# An antibody Fv against a bacterial DUF427 domain-containing protein

Target, the DUF427 domain-containing protein: MATARWNGEIIAESDDTRIVEGNHYFPIESVSPDYLRPSETTTVCSWKGTASYYTLHVGGEDNPDAAWYYADPKPEAAQIKGYVAFWKGVEVTG

Starting Fv: VH: QVQLVQSGAEVKKPGASVKVSCKAFGYKFSLFGMHWVRQAPGQGLEWVGWIGRNGVLTNYAQKFQGRVTMTRDTSISTAYMELSRLRSDDTAVYYCARLVAWPSYKGIWGQGTMVTVSS VL: DIQMTQSPSSVSASVGDRVTIACRASESISGFLNWYQQRPGKAPQLLIYAADNLESGVPSRFSGSGSGTDFTLTINSLQPEDFATYYCQQAYSAPYTFGGGTKLEIK

Computed backbone of the complex, before any changes:
């Protein structure tokens, strides 16, 4: 069981995360939509493709771009398509 | 079938407390928080507060601070709202609702619980 | 707190008319605005979320638009079942406040 926590709330929790480069990637259905806000930020990884981001919004506080995902990953990263990973002070355990 | 089912109507005297329950069916209760909204007779909708998915974080409208407590019990998929020190102007229908700001999700409201406060 | 101002407070219209309802936020809520329909004696129902997305099962004669502070709900070709009160709600930040409502009456 992997768990992502921020600002006192569980953002995501799943037994079915995939670990890539030390990051837990959570199935989107395990992520609480209450805490997601859109972001226009993208970044490019040479072997995974273009990452898109969410801002986390919890208890009136924003954590900009604290979640990322690959909507259309390169073939070598197909196993994390649509999965969500967290950073910027989000506590991931498990 | 996704639905929220609330406890029955209550009649209370001023100064008493009321606790309304809201039981969820047909969705993963632990994934979402719960909103509470009230509507006085003939009046508009008024947001009371929200409780997060794990019951730790709450946000209450300022006028209810110190009088409202929201709790939940995930083991029975039930959320609660308790309002204390009732006044006649607390007479309203109280709704629980699963409301999602973004992305799109079906907005789901309970049937409402009439709370009448009269001397 | 973000205040939501809704206008008009009531409107009378005929079947087949186009009706527009306005909602203004006291500060930017980006596009995080919901519209609800409430029929007499019933709980509210979500009509439109995130300013312009129709909820599943909502007829296409309903549409929403706007961003920032100014939002509208439009009903094209009003039907008898559209007789109800309509509320906007900002879903941007707590407290998630509602507009005062618009009562739509059929002439």
């Amino acid at each position: 069981m992997a768990t992502a926590r921020w600002n006192g709330e569980i953002i995501a929790e799943s037994d079915d995360t995939r670990i890539v480069e030390g990051n837990h990637y959570f199935p989107i259905e395990s992520v609480s939509p209450d805490y997601l806000r859109p972001s226009e930020t993208t970044t490019v990884c040479s072997w995974k493709g273009t990452a898109s981001y969410y801002t986390l919004h919890v208890g009136g506080e924003d954590n900009p771009d604290a979640a990322w995902y690959y909507a259309d990953p390169k073939p070598e990263a197909a196993q994390i398509k649509g999965y969500v990973a967290f950073w910027k002070g989000v506590e991931v355990t498990g | 079938q996704v639905q929220l089912v609330q406890s029955g109507a209550e009649v209370k005297k001023p100064g008493a407390s009321v606790k309304v329950s809201c039981k969820a069916f047909g969705y993963k209760f632990s994934l979402f928080g719960m909103h509470w909204v009230r509507q006085a007779p003939g009046q508009g909708l008024e947001w009371v507060g929200w409780i997060g998915r794990n019951g730790v974080l709450t946000n209450y409208a300022q006028k209810f601070q110190g009088r409202v407590t929201m709790t939940r019990d995930t083991s029975i998929s039930t959320a609660y709202m308790e309002l204390s020190r009732l006044r006649s102007d607390d007479t309203a229908v109280y709704y629980c609702a699963r409301l999602v700001a973004w992305p799109s999700y079906k907005g789901i409201w309970g049937q409402g619980t009439m709370v009448t406060v009269s001397s | 707190d973000i205040q939501m101002t809704q206008s008009p407070s009531s409107v009378s219209a005929s079947v087949g008319d186009r009706v527009t309802i306005a909602c203004r936020a006291s500060e930017s809520i980006s596009g995080f605005l919901n519209w609800y329909q409430q029929r007499p004696g019933k709980a509210p129902q979500l009509l439109i979320y995130a300013a312009d997305n129709l909820e599943s099962g909502v007829p296409s004669r309903f549409s929403g638009s706007g961003s920032g502070t100014d939002f509208t709900l439009t009903i094209n070709s009003l039907q008898p079942e559209d007789f109800a009160t309509y509320y906007c709600q900002q879903a941007y930040s707590a407290p998630y406040t509602f507009g005062g409502g618009t009562k739509l009456e059929i002439k």

The site combined the target's strand residues E9 to A12, a partly helical stretch from E29 to P38, and nearby Y54 and H57 to G60. In the starting design, CDR-H2 lay against target E9, I10 and Y35, CDR-H1 met target S32 to D34, and CDR-H3 and VL gathered around target R37 and P38.

All structures and binding effects described here were computed, and none was measured. Binder residues are marked VH or VL, and numbering runs sequentially along each chain rather than following an antibody scheme. Each variant was made from and compared with the current lead, initially the starting Fv.

## CDR-H2, CDR-H1 and their surroundings

The first variant combined VH R53→F with VH P103→A, and predicted binding was far weaker. VH R53 had packed against target I10, S32 and Y35. Its side chain hydrogen-bonded to the backbone of target I10 and I11, while its own backbone bonded to target E9 and Y35. VH P103, in CDR-H3, had only grazed target P33. The variant could not be placed reliably on the target, and this pairing could not separate the two effects.

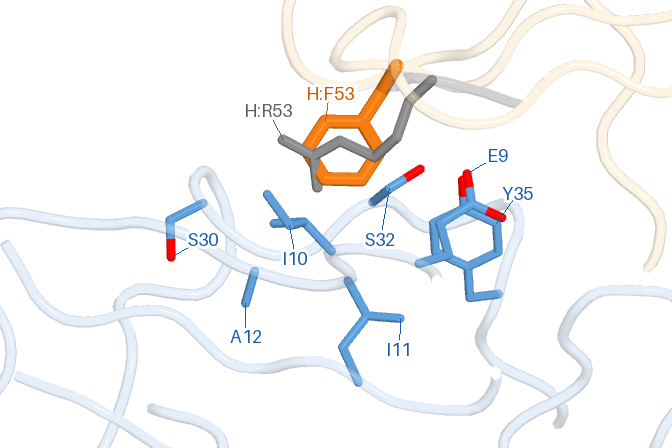
VH R53→F is shown near target E9, I10, I11, S32 and Y35, with the old side chain gray, the new one orange and target residues blue. Only one of the repeated predictions is pictured each time, with dashes for its possible hydrogen bonds; the discussion ignores those that don't recur across predictions.

VH R53→F alone gave a far poorer predicted binder. Again no dependable binding geometry emerged, so this replacement was sufficient for a large loss. Phenylalanine offers a packing surface, but it probably could not compensate for the hydrogen bonds that arginine's guanidinium group donated to the target strand.

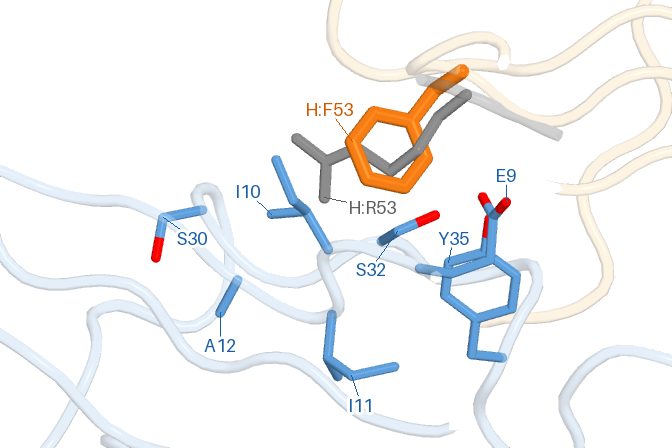
VH R53→F is laid onto the earlier design's pose beside target E9, I10, I11, S32 and Y35.

With VH G33→P in CDR-H1, computed binding went down. The glycine backbone had hydrogen-bonded to target D34, whereas the variant's placement was uncertain. Proline lacks an amide hydrogen and restricts backbone shape, either of which could have disrupted this close approach.

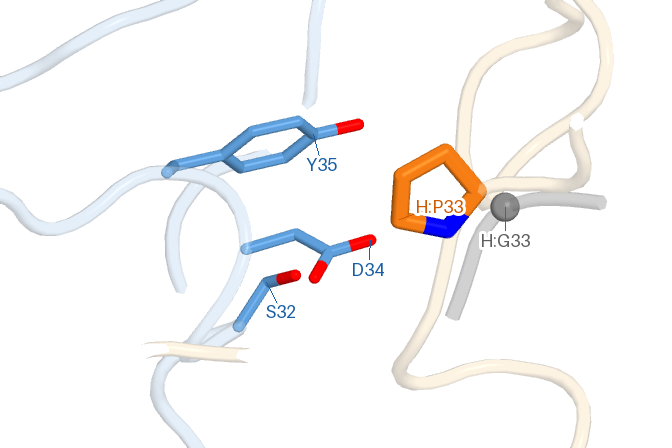
VH G33→P is shown with target S32, D34 and Y35.

Pairing VH R53→Y with VL A91→Q made predicted binding much weaker. VL A91, in CDR-L3, had made only slight contact with target R37, and neither new residue could be positioned with confidence. Losing the arginine's bonds to the strand was a plausible cause, although the glutamine's share remained unknown.

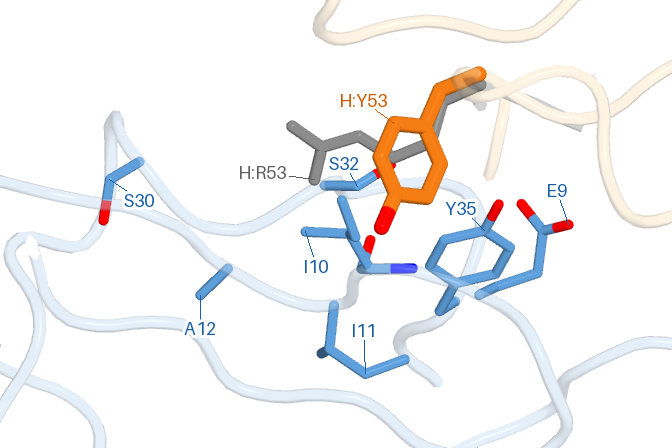
VH R53→Y is overlaid on the earlier design's pose near target E9, I10, I11, S32 and Y35.

Computed binding also went down sharply with VH R53→S. No trustworthy complex was obtained. Serine can form hydrogen bonds, but it was probably too short to reach the backbone of target I10 and I11 or to cover target S32 and Y35 as arginine had.

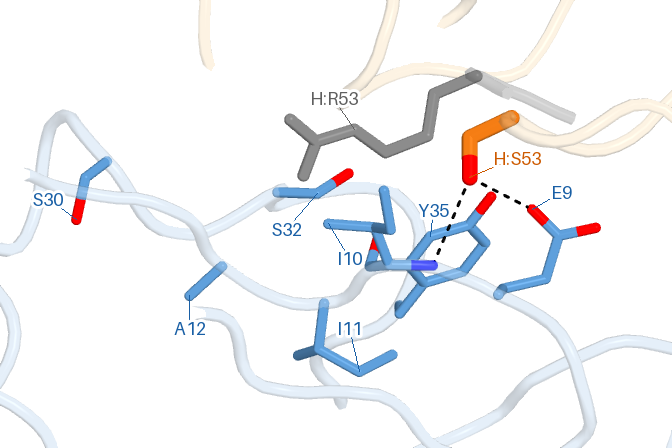
VH R53→S appears among target E9, I10, I11, S32 and Y35.

The VH L57→Y variant was a poorer predicted binder. This CDR-H2 leucine had rested against target E9, V58 and G59, with a hydrogen bond from its backbone to target E9. The larger, rigid ring may have fitted that space badly, but the variant's geometry was too uncertain to show it.

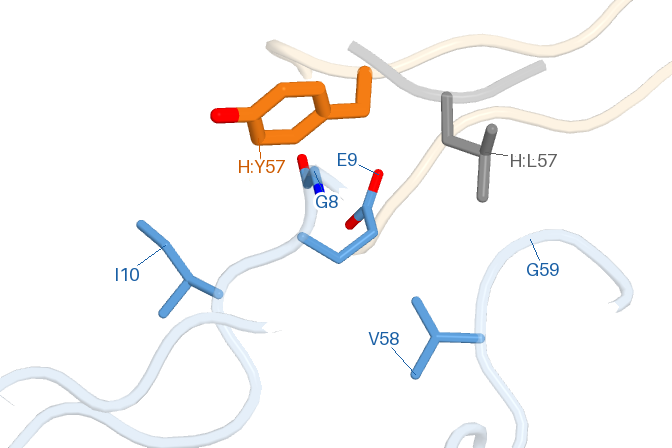
VH L57→Y is shown with target E9, V58 and G59.

After VH G52→N, predicted binding was far weaker. The glycine, just before VH R53, had only brushed target E9 and Y35, and the variant had no well-defined placement. Sparse contact need not mean spare room: a side chain here may have crowded the interface or disfavored a loop shape accessible to glycine.

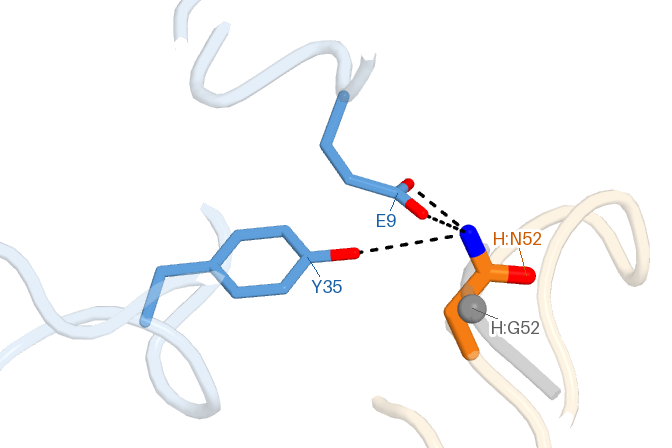
VH G52→N is drawn beside target E9 and Y35.

VH R53→L produced a much poorer predicted binder. Its contacts could not be assigned reliably. Leucine resembles the nonpolar stem of arginine but lacks its reach and polar tip, which suggested that hydrophobic packing near target I10 and Y35 was not enough.

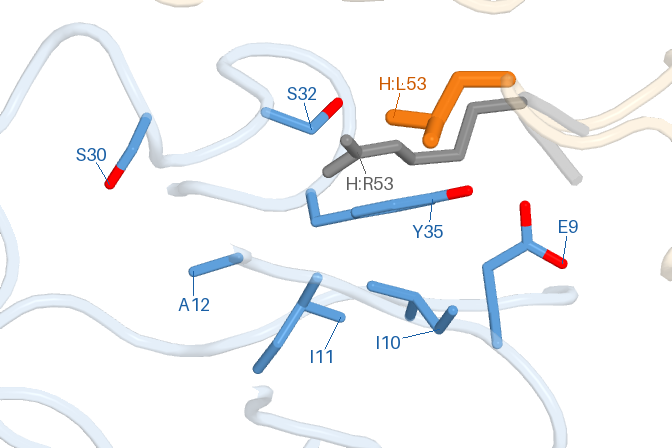
VH R53→L is shown near target E9, I10, I11, S32 and Y35.

## CDR-H3 and CDR-L3 near target P33 to R37

With VH P103→I, computed binding went up. Where proline had skimmed target P33, isoleucine packed against both P33 and L36, so its branched hydrocarbon side chain probably covered this nonpolar patch more fully. Elsewhere, VH W50 gained contact with target G59 and VH R53 gained a hydrogen bond to target S32, while VH W102 lost its packing against target Y54. This variant became the current lead.

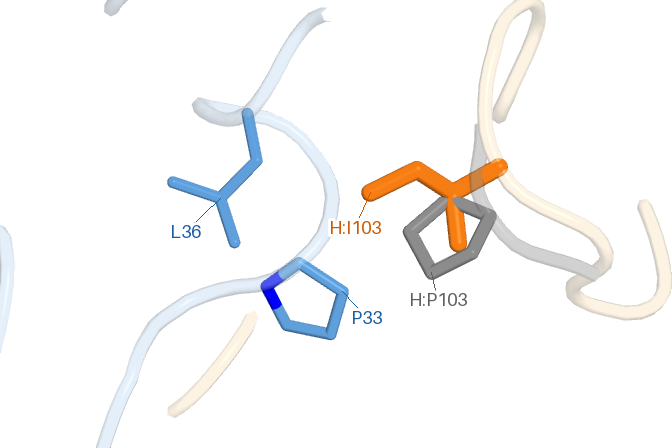
VH P103→I is shown with target P33 and L36.

The combination of VL Y92→K and VL S93→D gave stronger predicted binding. VL K92 kept the backbone hydrogen bond that tyrosine had made to target R37. VL S93 had lightly touched target H57 and G60, whereas the aspartate lay near target D62, a potentially repulsive pairing of negative charges. These contacts did not explain the gain, and neither replacement could be credited alone. Both were carried forward.

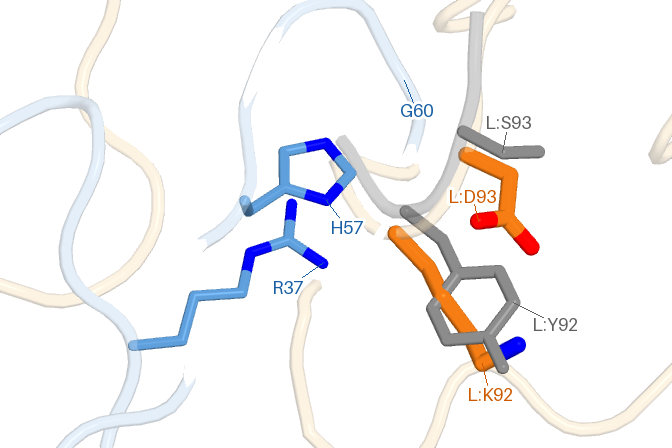
VL Y92→K and VL S93→D appear with target R37, H57 and G60.

VL K92→Q left predicted binding about the same. Glutamine retained the backbone bond to target R37, added one to target H57, and bonded to target R37 through its side chain. VH L31 and VH W102 also gained contacts, but VH R53 lost its backbone bonds to target E9 and Y35, and VH I103 lost its packing against target L36. The gains and losses may have cancelled. The current lead kept VL K92.

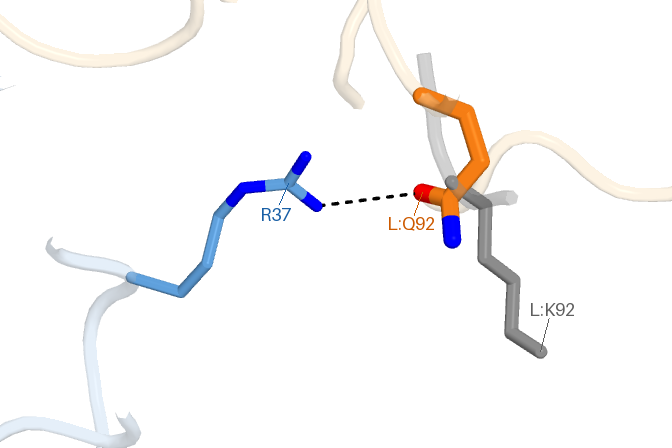
VL K92→Q is drawn beside target R37.

## The VH loops at target E9 and P33 to P38

VH N54→S yielded a better predicted binder. In the current lead, this CDR-H2 asparagine had simply rested against target E9, whereas serine hydrogen-bonded to it through both backbone and side chain. A short hydroxyl-bearing side chain seemed well suited to the nearby carboxylate. VH L57 lost its backbone bond to target E9, while VH L31, W102 and I103 gained packing against target S30, R37 and P33, respectively. The serine joined the current lead.

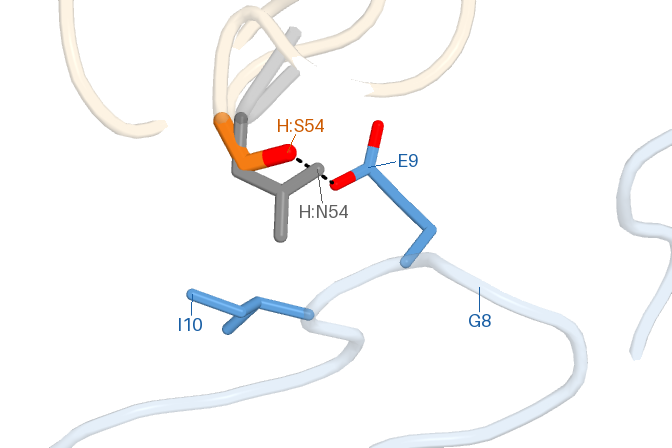
VH N54→S is shown with target G8, E9 and I10.

Predicted binding was weaker with VH W102→L. The CDR-H3 tryptophan had lain against target R37, P38 and Y54. Leucine touched all of these and target L36 too, but VH Y105 lost a hydrogen bond to target D34. The local contacts alone did not explain the decline, though the broad indole ring may have packed more effectively or supported the loop's shape.

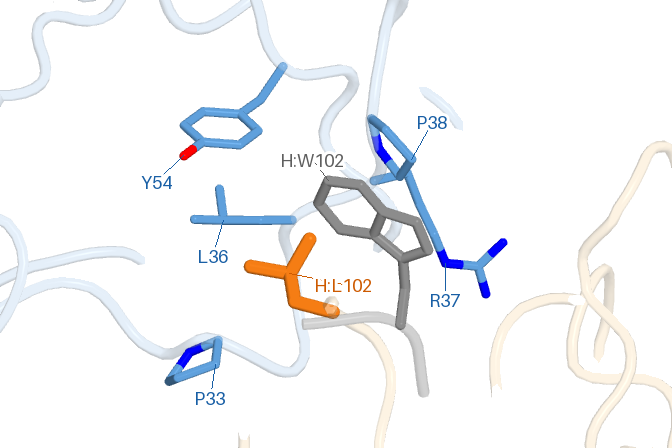
VH W102→L appears with target L36, R37, P38 and Y54.

When VH S54→G was combined with VH Y105→G, computed binding went down. VH G54 kept the backbone bond to target E9 but had no hydroxyl to offer. VH Y105 had packed against target P33 and bonded to target D34, whereas glycine there made no lasting contact. VH W102 also lost packing against target P38 and Y54, and VL K92 lost a backbone bond to target H57, although VH F32, W50 and L57 gained contacts. Missing side chains or looser loops could have been responsible, and neither replacement was tested alone.

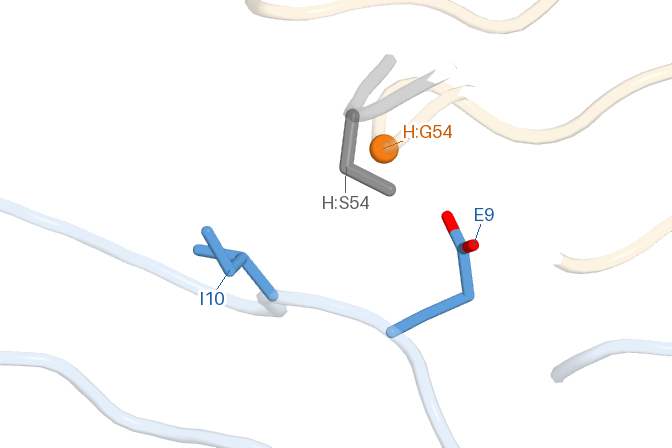
VH S54→G is drawn beside target E9 and I10.

VH G52→H together with VH R53→W gave a far poorer predicted binder. The glycine had sat at the edge of target E9 and Y35, while the arginine had bonded to target E9 and I11 and packed against target I10, S32 and Y35. The variant could not be confidently positioned. Crowding and lost hydrogen bonds were both plausible, in keeping with the single replacements at these positions.

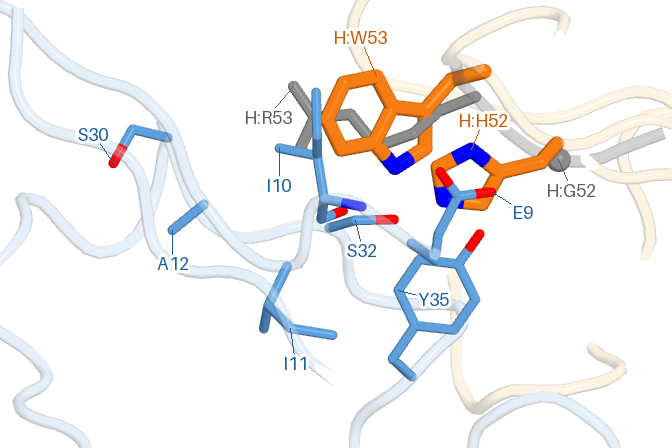
VH G52→H and VH R53→W are laid onto the earlier design's pose near target E9, I10, I11, S32 and Y35.

## The interface as a whole

The best design carried VH N54→S, VH P103→I, VL Y92→K and VL S93→D. Its predicted binding was far stronger than that of the starting Fv, and its interface was modelled with moderate confidence.

Final Fv: VH: QVQLVQSGAEVKKPGASVKVSCKAFGYKFSLFGMHWVRQAPGQGLEWVGWIGRSGVLTNYAQKFQGRVTMTRDTSISTAYMELSRLRSDDTAVYYCARLVAWISYKGIWGQGTMVTVSS VL: DIQMTQSPSSVSASVGDRVTIACRASESISGFLNWYQQRPGKAPQLLIYAADNLESGVPSRFSGSGSGTDFTLTINSLQPEDFATYYCQQAKDAPYTFGGGTKLEIK

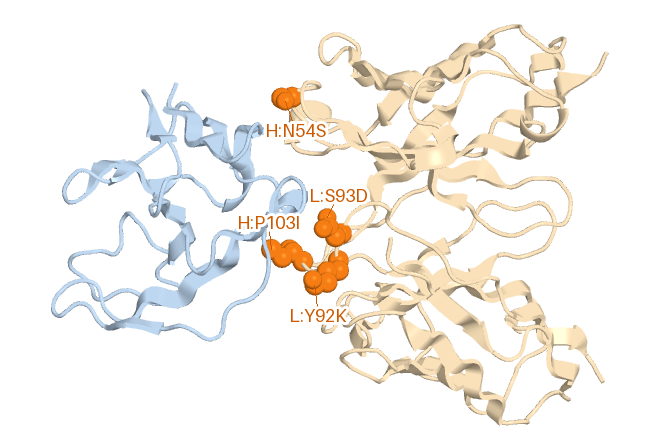
The final complex is shown with the target pale blue, the binder pale orange and side chains that differ from the start as orange spheres.

At the target's E9 to I11 strand, the predictions favored arginine at VH 53, with its long reach and hydrogen-bonding tip, flanked by glycine at VH 52 and serine at VH 54. They preferred leucine to tyrosine at VH 57, and glycine to proline at VH 33, where the backbone met target D34.

Across target P33 to P38, they favored substantial nonpolar surfaces: tryptophan at VH 102, isoleucine at VH 103 and, less certainly, tyrosine at VH 105. VH L31, VH F32, VH W50 and VL F32 supplied further packing but were never varied. VL K92 and D93 were favored as a pair, with glutamine serving about equally at VL 92.

Above all, the predictions argued against replacing VH R53 or adding a side chain at VH G52. They favored preserving that close fit to the strand while covering the nonpolar patch at target P33 and L36.